The starting design was a 64-residue minibinder that lay along a β-sheet edge of its target, a gamma-butyrobetaine hydroxylase-like N-terminal domain-containing protein from Magnetococcales. Every structure and binding effect described here was computed, not measured.

Target sequence: MKLDQTRFGSAHLPTEIRQISAEKVLEITWENGLKSRYSMEALRVFCPCAECRGHTPDQKKLIDGKLDVTLKMIEPVGHYAVRLGFSDDHDSGIYDWEMLFDLDENMETYWKGYEAELQQAGKRRRPSVFAIKVV

Starting binder sequence: QYPYKIPEDDSIKYLEFLRIERKGNYIYYYYRYITTDGETWYLTIEVTKNKNGEEDIRLINRKQ

Backbone model:
């Protein structure tokens, strides 16, 4: 029996979620057999928590310097989401299935917007202190 | 009893840790839960280390 999608949130339900540390990727397999892959950086950049997202678009924090970030924790939240913890100790984002599916479906657009924001702010994806000192 | 934390939430009315298994380099945590609309689900959390010593995790969620 299929769940009533409106009673339990997302129309999309994962059957498998994989943290693949060597590739710095989270992979989701959905009930329909499709797979979504998210870079750990993208998940960190688009974190939906109140600190990162704010209450209004004006309050959204521009996340930079997270090219090498990794996941260190995946915690199921009910039947509708996961909480993700990252190597920079950020762990307050709850990623529901609707948001994750939307993020994969629209990643090209969201990523281009993020790159434009970085350019306008004079910021980079790469951790600047370590890279500057080495080179 | 709960080797992997599963937070309480209004979408789940019952959560039970079943068992832990070690198979080679893998550790498996098995749970059963019942959603508030009455469906029974099984959650498996598979944990291993890759060749670089980094943790790899797989969550497998199956309806009864």
């Amino acid at each position: 029996m299929k769940l009533d999608q409106t009673r339990f949130g997302s129309a999309h339900l994962p059957t498998e979620i994989r943290q693949i540390s060597a590739e710095k990727v989270l992979e989701i397999t959905w009930e329909n057999g499709l797979k979504s892959r998210y870079s750990m950086e993208a998940l960190r950049v688009f974190c939906p928590c109140a600190e990162c997202r704010g209450h209004t678009p004006d309050q959204k924090k521009l996340i930079d310097g997270k090219l090498d970030v990794t996941l260190k924790m995946i915690e199921p939240v009910g039947h509708y989401a996961v909480r993700l913890g990252f190597s920079d100790d950020h762990d307050s984002g709850i990623y529901d299935w609707e948001m994750l599916f939307d993020l994969d479906e629209n990643m090209e657009t969201y990523w281009k917007g993020y790159e434009a924001e970085l350019q306008q702010a004079g910021k980079r994806r790469r951790p600047s202190v370590f890279a500057i000192k080495v080179v | 009893q709960y080797p992997y934390k599963i937070p309480e939430d209004d979408s789940i009315k019952y959560l039970e840790f079943l068992r832990i298994e070690r198979k080679g380099n893998y550790i498996y945590y098995y749970y059963r839960y019942i959603t508030t609309d009455g469906e029974t689900w099984y959650l498996t959390i598979e944990v291993t280390k890759n060749k670089n010593g980094e943790e790899d995790i797989r969550l497998i969620n199956r309806k009864q």

The binder's fourth strand paired with the target through backbone hydrogen bonds, joining binder Ile57, Leu59 and Asn61 to target Gln19, Ile17 and Thr15, respectively. Binder Arg58 added a salt bridge to target Glu16. In a second patch, binder Tyr33, Thr35 and Trp41 gathered around target His79, while the binder's N-terminal loop followed the target from Ile74 to Tyr80. Each step modified the best design so far, called the reference, and was compared with it.

Step 1, p.Thr35Leu, was far inferior by the score. Both side chains rested against target His79, but binder Ser11 lost its hydrogen bond to that residue's backbone. The larger leucine may have crowded this patch from the second strand.

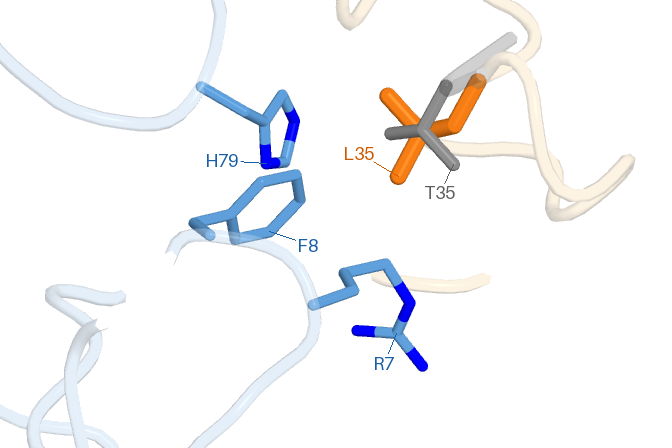
The p.Thr35Leu site, with the old side chain in gray, the new one in orange, and target Arg7, Phe8 and His79 in blue. Only one of the repeated predictions is pictured each time, with dashes for its possible hydrogen bonds; the text follows the consensus of the predictions, so the two can differ.

In step 2, p.Asp9Thr + p.Ile57Leu + p.Arg58Tyr, predicted affinity fell sharply. The variant could not be placed reliably on the target. It lacked both the arginine that had paired with target Glu16 and the loop aspartate that had hydrogen-bonded to target Tyr80, although no single substitution could be blamed.

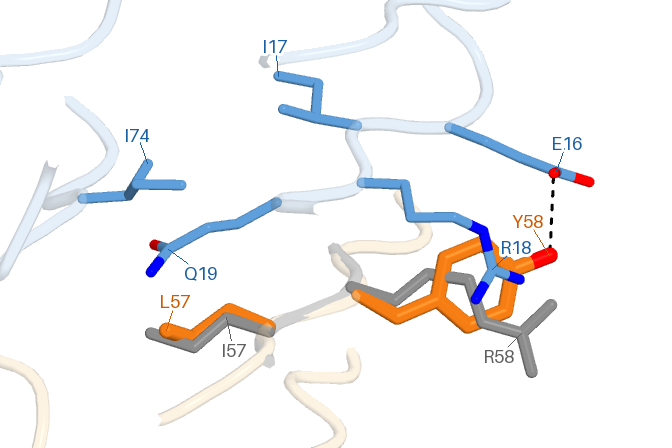
The p.Arg58Tyr and p.Ile57Leu sites with target Glu16, Ile17, Arg18, Gln19 and Ile74.

Step 3 introduced p.Glu54Met, and predicted affinity fell steeply. This fourth-strand residue kept its contact with target Ser21 and gained one with target Thr70, while binder Ile57 reached target Ile74. The added contacts did not explain the loss.

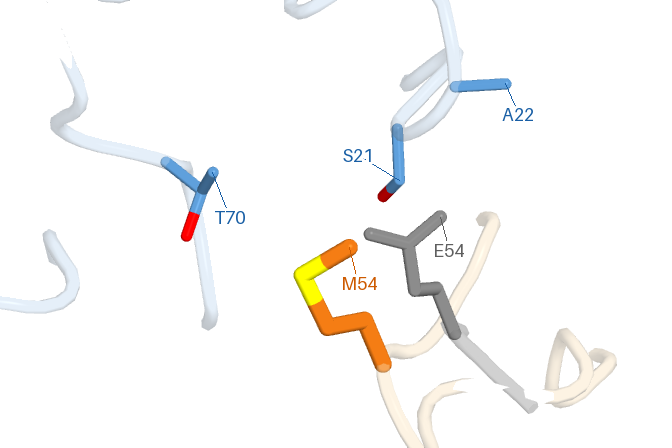
A view of p.Glu54Met with target Ser21, Ala22 and Thr70.

With p.Ile57Leu alone, step 4 was much inferior by the score. Leucine preserved both the backbone bond and the packing with target Gln19. Isoleucine branches at its β-carbon, which favors a strand conformation, so leucine may have supported the pairing strand less well.

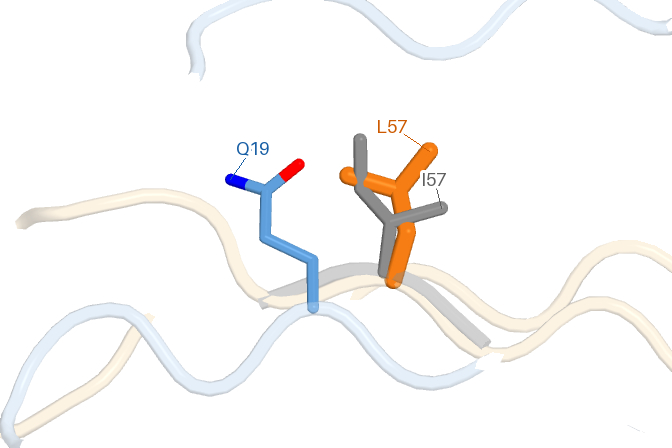
The p.Ile57Leu site beside target Gln19.

Step 5 combined p.Pro7Lys + p.Asp9Ser + p.Asp37Lys, and predicted affinity fell a long way. In the reference, binder Pro7 had touched target Glu75, binder Asp9 had bonded to target Tyr80, and binder Asp37 had grazed target Arg7. No dependable binding geometry emerged to show which loop change mattered.

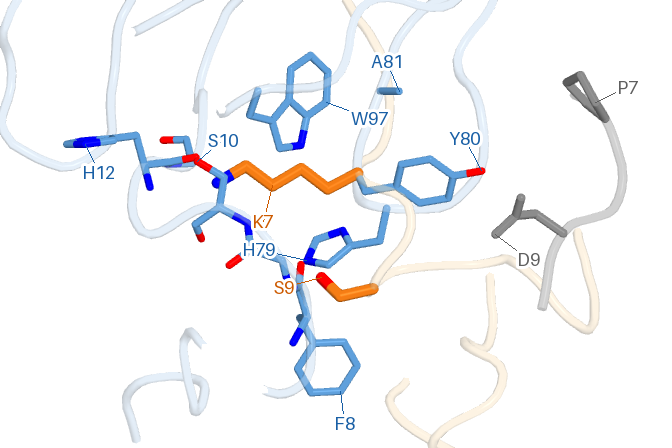
The p.Asp9Ser and p.Pro7Lys sites, overlaid on the earlier pose, with target residues including Phe8, His79 and Tyr80.

Step 6, p.Lys63Glu, also brought a large fall in predicted affinity. The lysine, near the end of the fourth strand, had only brushed target Met1, and the variant's placement was uncertain. So marginal a contact could not account for the cost of reversing the charge.

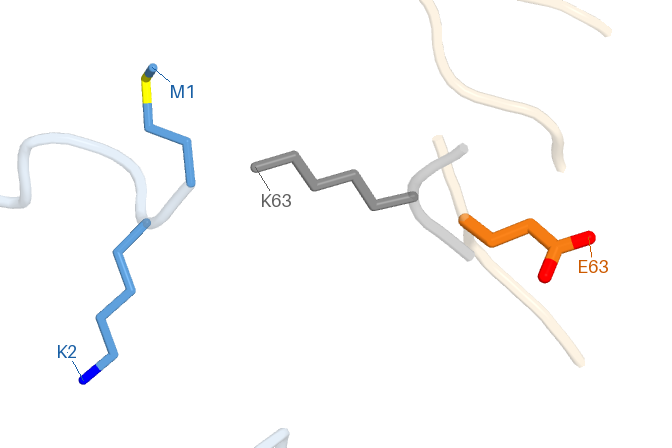
The p.Lys63Glu variant overlaid on the earlier pose, with target Met1 and Lys2.

The p.Tyr29Phe variant of step 7 was far inferior by the score. The second-strand tyrosine had made no consistent target contact, whereas phenylalanine met target Glu75, Pro76 and Val82 with the binder sitting differently. Removing the hydroxyl may have disturbed the original arrangement.

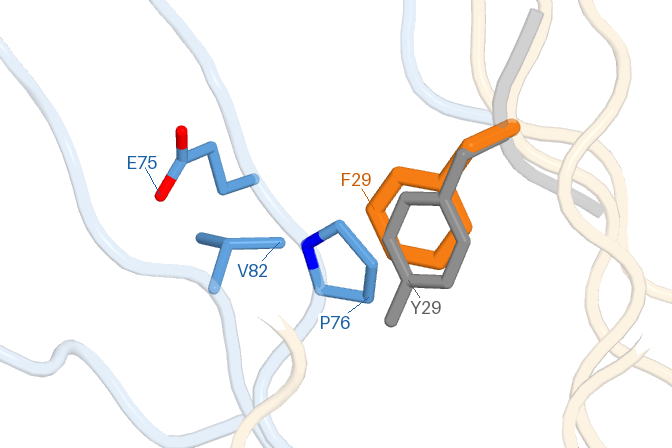
The p.Tyr29Phe site with target Glu75, Pro76 and Val82, the old binder superimposed on the new pose.

Step 8 tested p.Asp37Lys alone, and predicted affinity fell heavily. The aspartate had been just within reach of target Arg7, while lysine found no lasting partner. Repulsion between the two positive side chains was a plausible cause.

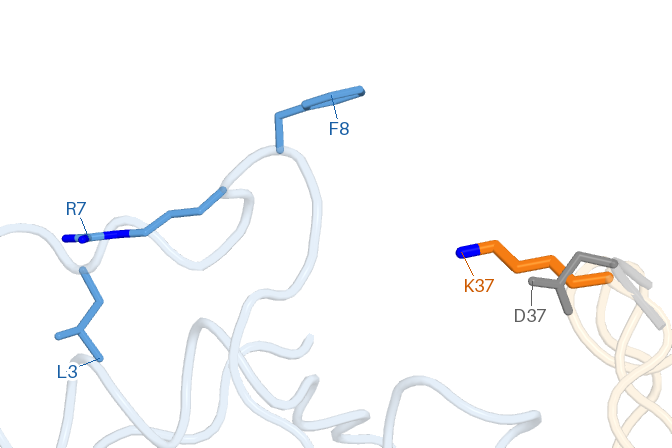
A view of p.Asp37Lys with target Leu3, Arg7 and Phe8.

In step 9, p.Glu54His proved much inferior by the score. Glutamate had leaned against target Ser21, but the variant could not be positioned with confidence. Together with the methionine result, this suggested that the carboxylate mattered in a way the contacts did not reveal. The starting design remained the reference.

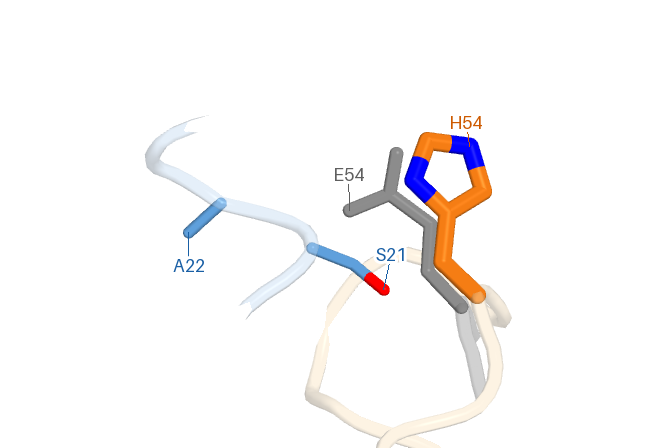
The p.Glu54His site with target Ser21 and Ala22.

Step 10 introduced p.Asn50Tyr, and predicted affinity rose, making this variant the reference. The third-strand asparagine had skimmed target Ser21 and Ala22, yet tyrosine had no regular target contact. Elsewhere, binder Ser11, Asp56 and Leu59 gained packing against target His79, Gln19 and Ile17, respectively, while binder Pro7, Asp9 and Glu54 lost some. The benefit was probably indirect, perhaps a change in how the binder settled.

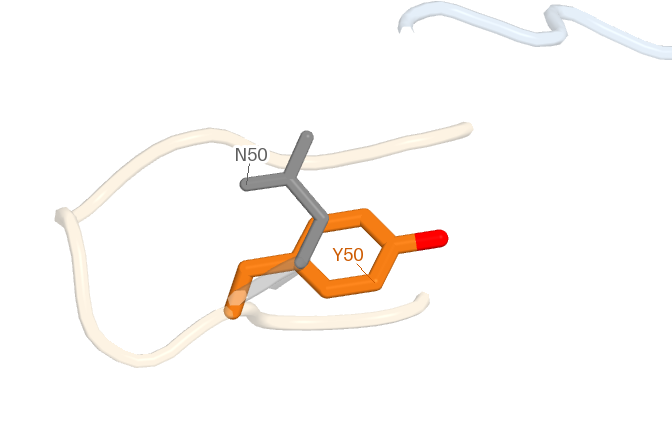
The p.Asn50Tyr site, with the old binder superimposed on the new pose and no target residue near enough to draw.

Step 11, p.Ser11Phe + p.Glu55His + p.Asn61Thr, left predicted affinity about level and was not retained. Binder Phe11 traded serine's hydrogen bond to target His79 for packing against target Phe8 and Tyr80. Binder His55 and Thr61 added bonds to the backbones of target Lys72 and Pro14, and binder Asp37 and Glu39 formed salt bridges with target Arg7. Gains and losses may have cancelled.

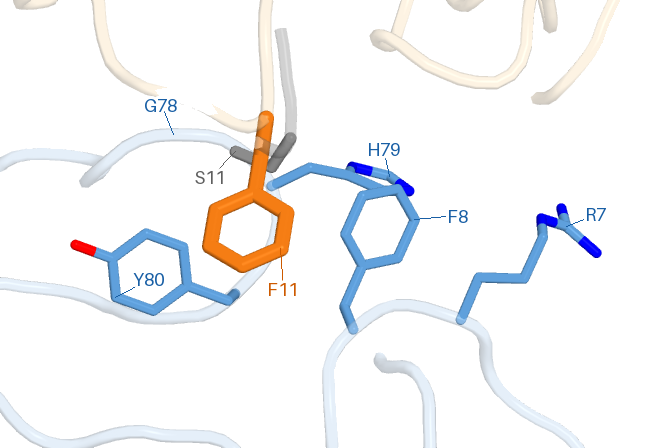
The p.Ser11Phe site with target Arg7, Phe8, Gly78, His79 and Tyr80.

With p.Asp10Glu in step 12, the score was essentially unchanged, and the reference stood. Neither acidic side chain engaged the target consistently from this loop position, although neighboring contacts shifted.

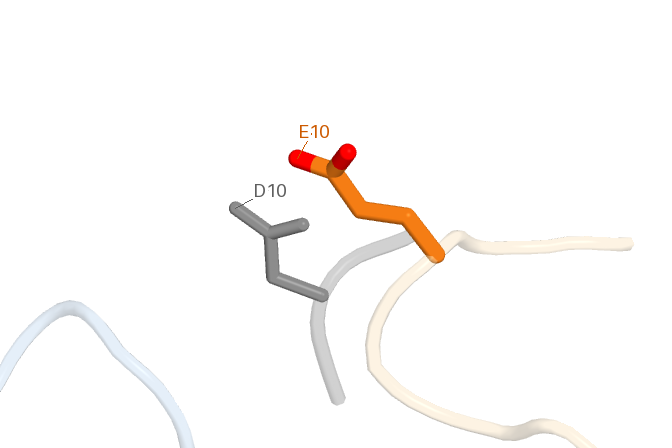
A view of p.Asp10Glu, with no target residue close enough to draw.

Step 13, p.Lys5Arg, made little difference to predicted affinity and was set aside. Lysine had lightly touched target Glu75 and Pro76, and arginine only grazed the glutamate. Keeping the charge at a peripheral loop site apparently changed little.

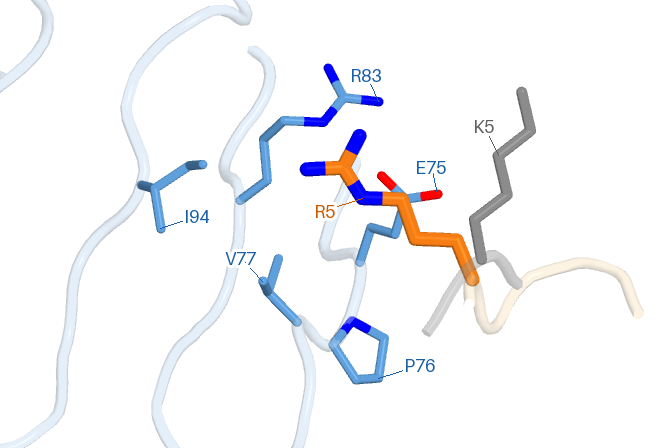
The p.Lys5Arg site with target Glu75, Pro76, Val77, Arg83 and Ile94.

In step 14, p.Pro7Lys was superior by the score and joined Tyr50 in the reference binder. Proline had by then made only glancing contact with target Val77 and Gly78. Lysine lay against target Glu75 and Val77 and formed backbone hydrogen bonds with target Pro76 and Gly78. Proline has no amide hydrogen to donate, so replacing it probably let the loop pair with this stretch. The same substitution had appeared in step 5, but on an earlier background and alongside p.Asp37Lys, which was costly by itself.

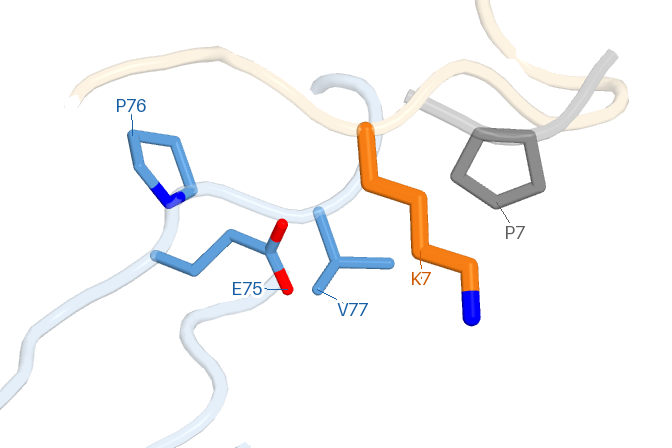
The p.Pro7Lys site with target Glu75, Pro76 and Val77, the old binder superimposed on the new pose.

Step 15 tried p.Ser11Tyr, and predicted affinity fell. Tyrosine reached target Phe8 but gave up serine's bond to the backbone of target His79, and binder Asp9 lost its bond to target Tyr80. An aromatic contact seemed a poor exchange for these polar links. In step 11, the accompanying substitutions may have masked a similar cost.

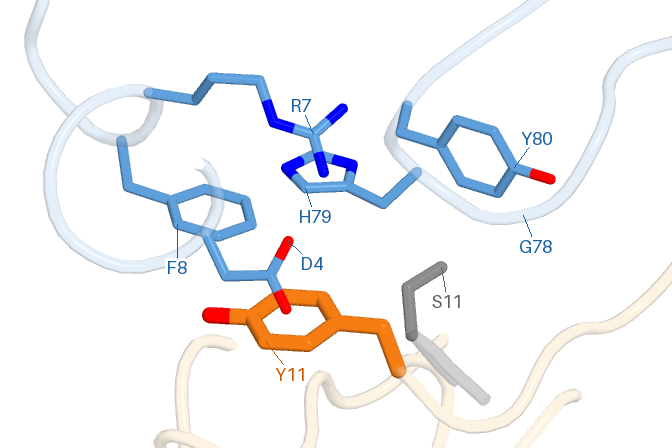
A view of p.Ser11Tyr with target residues including Phe8, His79 and Tyr80.

The step 16 combination, p.Lys7Leu + p.Tyr31Trp + p.Tyr50Asn, was inferior by the score. Binder Leu7 kept lysine's contacts, and second-strand position 31 had no persistent target partner before or after. The fourth strand's contacts rearranged, with binder Asp56 losing its hold on target Gln19 and Ser21 as its neighbors gained contacts there. Undoing step 10 was a likely contributor, though this was not isolated.

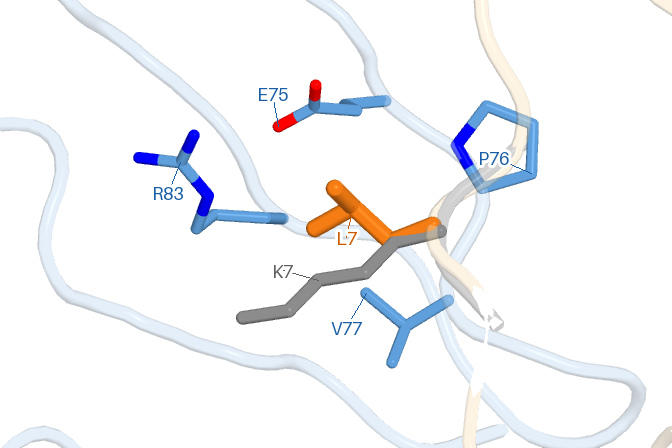
The p.Lys7Leu site with target Glu75, Pro76, Val77 and Arg83.

After p.Lys7Val in step 17, predicted affinity held roughly steady, and the reference kept lysine. Valine reproduced the packing and the backbone bonds to target Pro76 and Gly78. This supported the inference that an available backbone amide mattered more here than a positive charge.

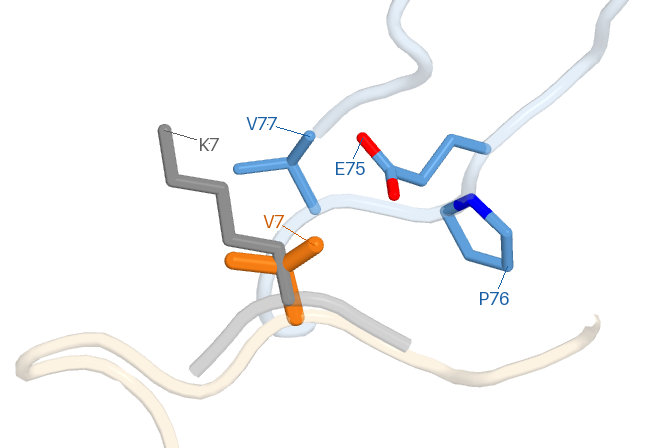
The p.Lys7Val site with target Glu75, Pro76 and Val77.

Step 18 brought together p.Asp10Glu + p.Ile57Val + p.Asn61Phe; predicted affinity rose, and all three entered the reference. Binder Phe61 kept asparagine's backbone bond to target Thr15 and laid its ring against target Pro14, Thr15 and Ile17. Binder Val57, still β-branched, stayed paired with target Gln19 but no longer reached target Ile74. Binder Glu10 had no stable partner, while binder Tyr2 gained contacts with target Lys72 and Met73. Covering nonpolar surface with phenylalanine was an attractive explanation, but the credit belonged to the combination.

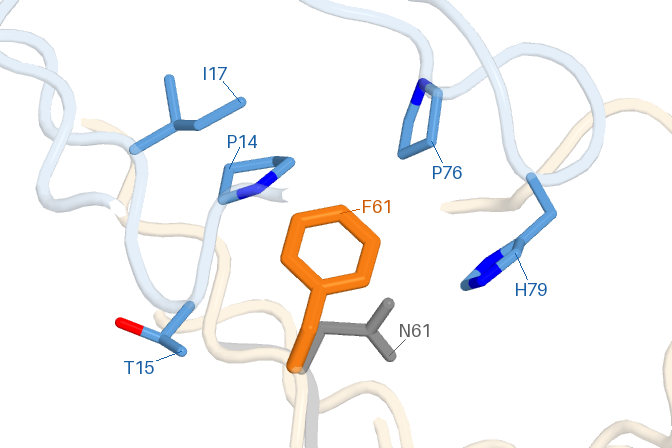
The p.Asn61Phe site with target Pro14, Thr15, Ile17, Pro76 and His79.

Step 19, p.Ile60Tyr, was comparable by the score and was not kept. The fourth-strand isoleucine had scarcely reached target Thr15 and Glu16. Tyrosine rested against that glutamate, but binder Leu59 lost contact with target Ile74, possibly offsetting the gain.

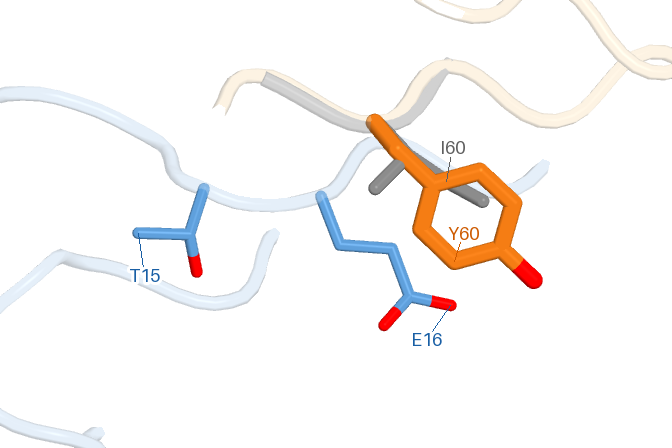
A view of p.Ile60Tyr with target Thr15 and Glu16.

The best design overall came from step 18 and carried p.Pro7Lys + p.Asp10Glu + p.Asn50Tyr + p.Ile57Val + p.Asn61Phe. It was far superior to the starting design by the score, and its interface was predicted with confidence.

Final binder sequence: QYPYKIKEDESIKYLEFLRIERKGNYIYYYYRYITTDGETWYLTIEVTKYKNGEEDVRLIFRKQ

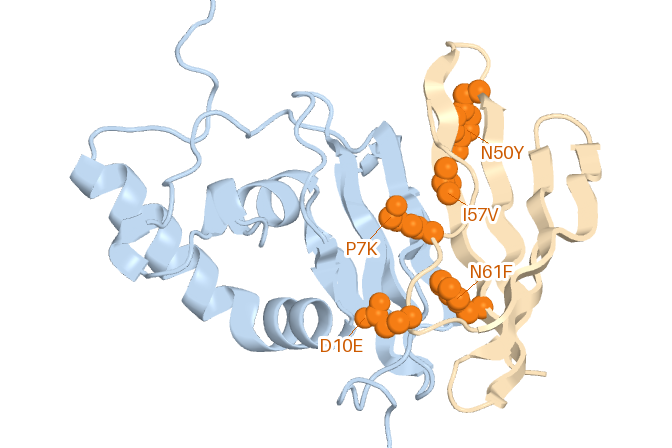
The whole final complex, with the target in pale blue, the binder in pale orange and the side chains that differ from the start as orange spheres.

The predictions favored a binder that paired its backbone with two stretches of the target. Along target Thr15 to Gln19, this meant a β-branched residue at binder position 57, with Arg58 facing target Glu16 and Leu59 covering target Ile17, Ile74 and Pro76. Binder Phe61 extended that nonpolar surface, though it was never tested alone. Along target Pro76 to Gly78, binder position 7 appeared to need a backbone hydrogen-bond donor, with lysine and valine serving about equally well.

Around target His79 and Tyr80, the favored binder kept small polar side chains at Asp9, Ser11 and Thr35, together with the aromatic rings of Tyr33 and Trp41. Tyrosines at binder positions 29 and 50 were preferred despite lacking steady target contacts, and Glu54 and Lys63 were best left alone. The predictions argued against proline at binder position 7, tyrosine at 11, leucine at 35 or 57, and lysine at 37, close to target Arg7.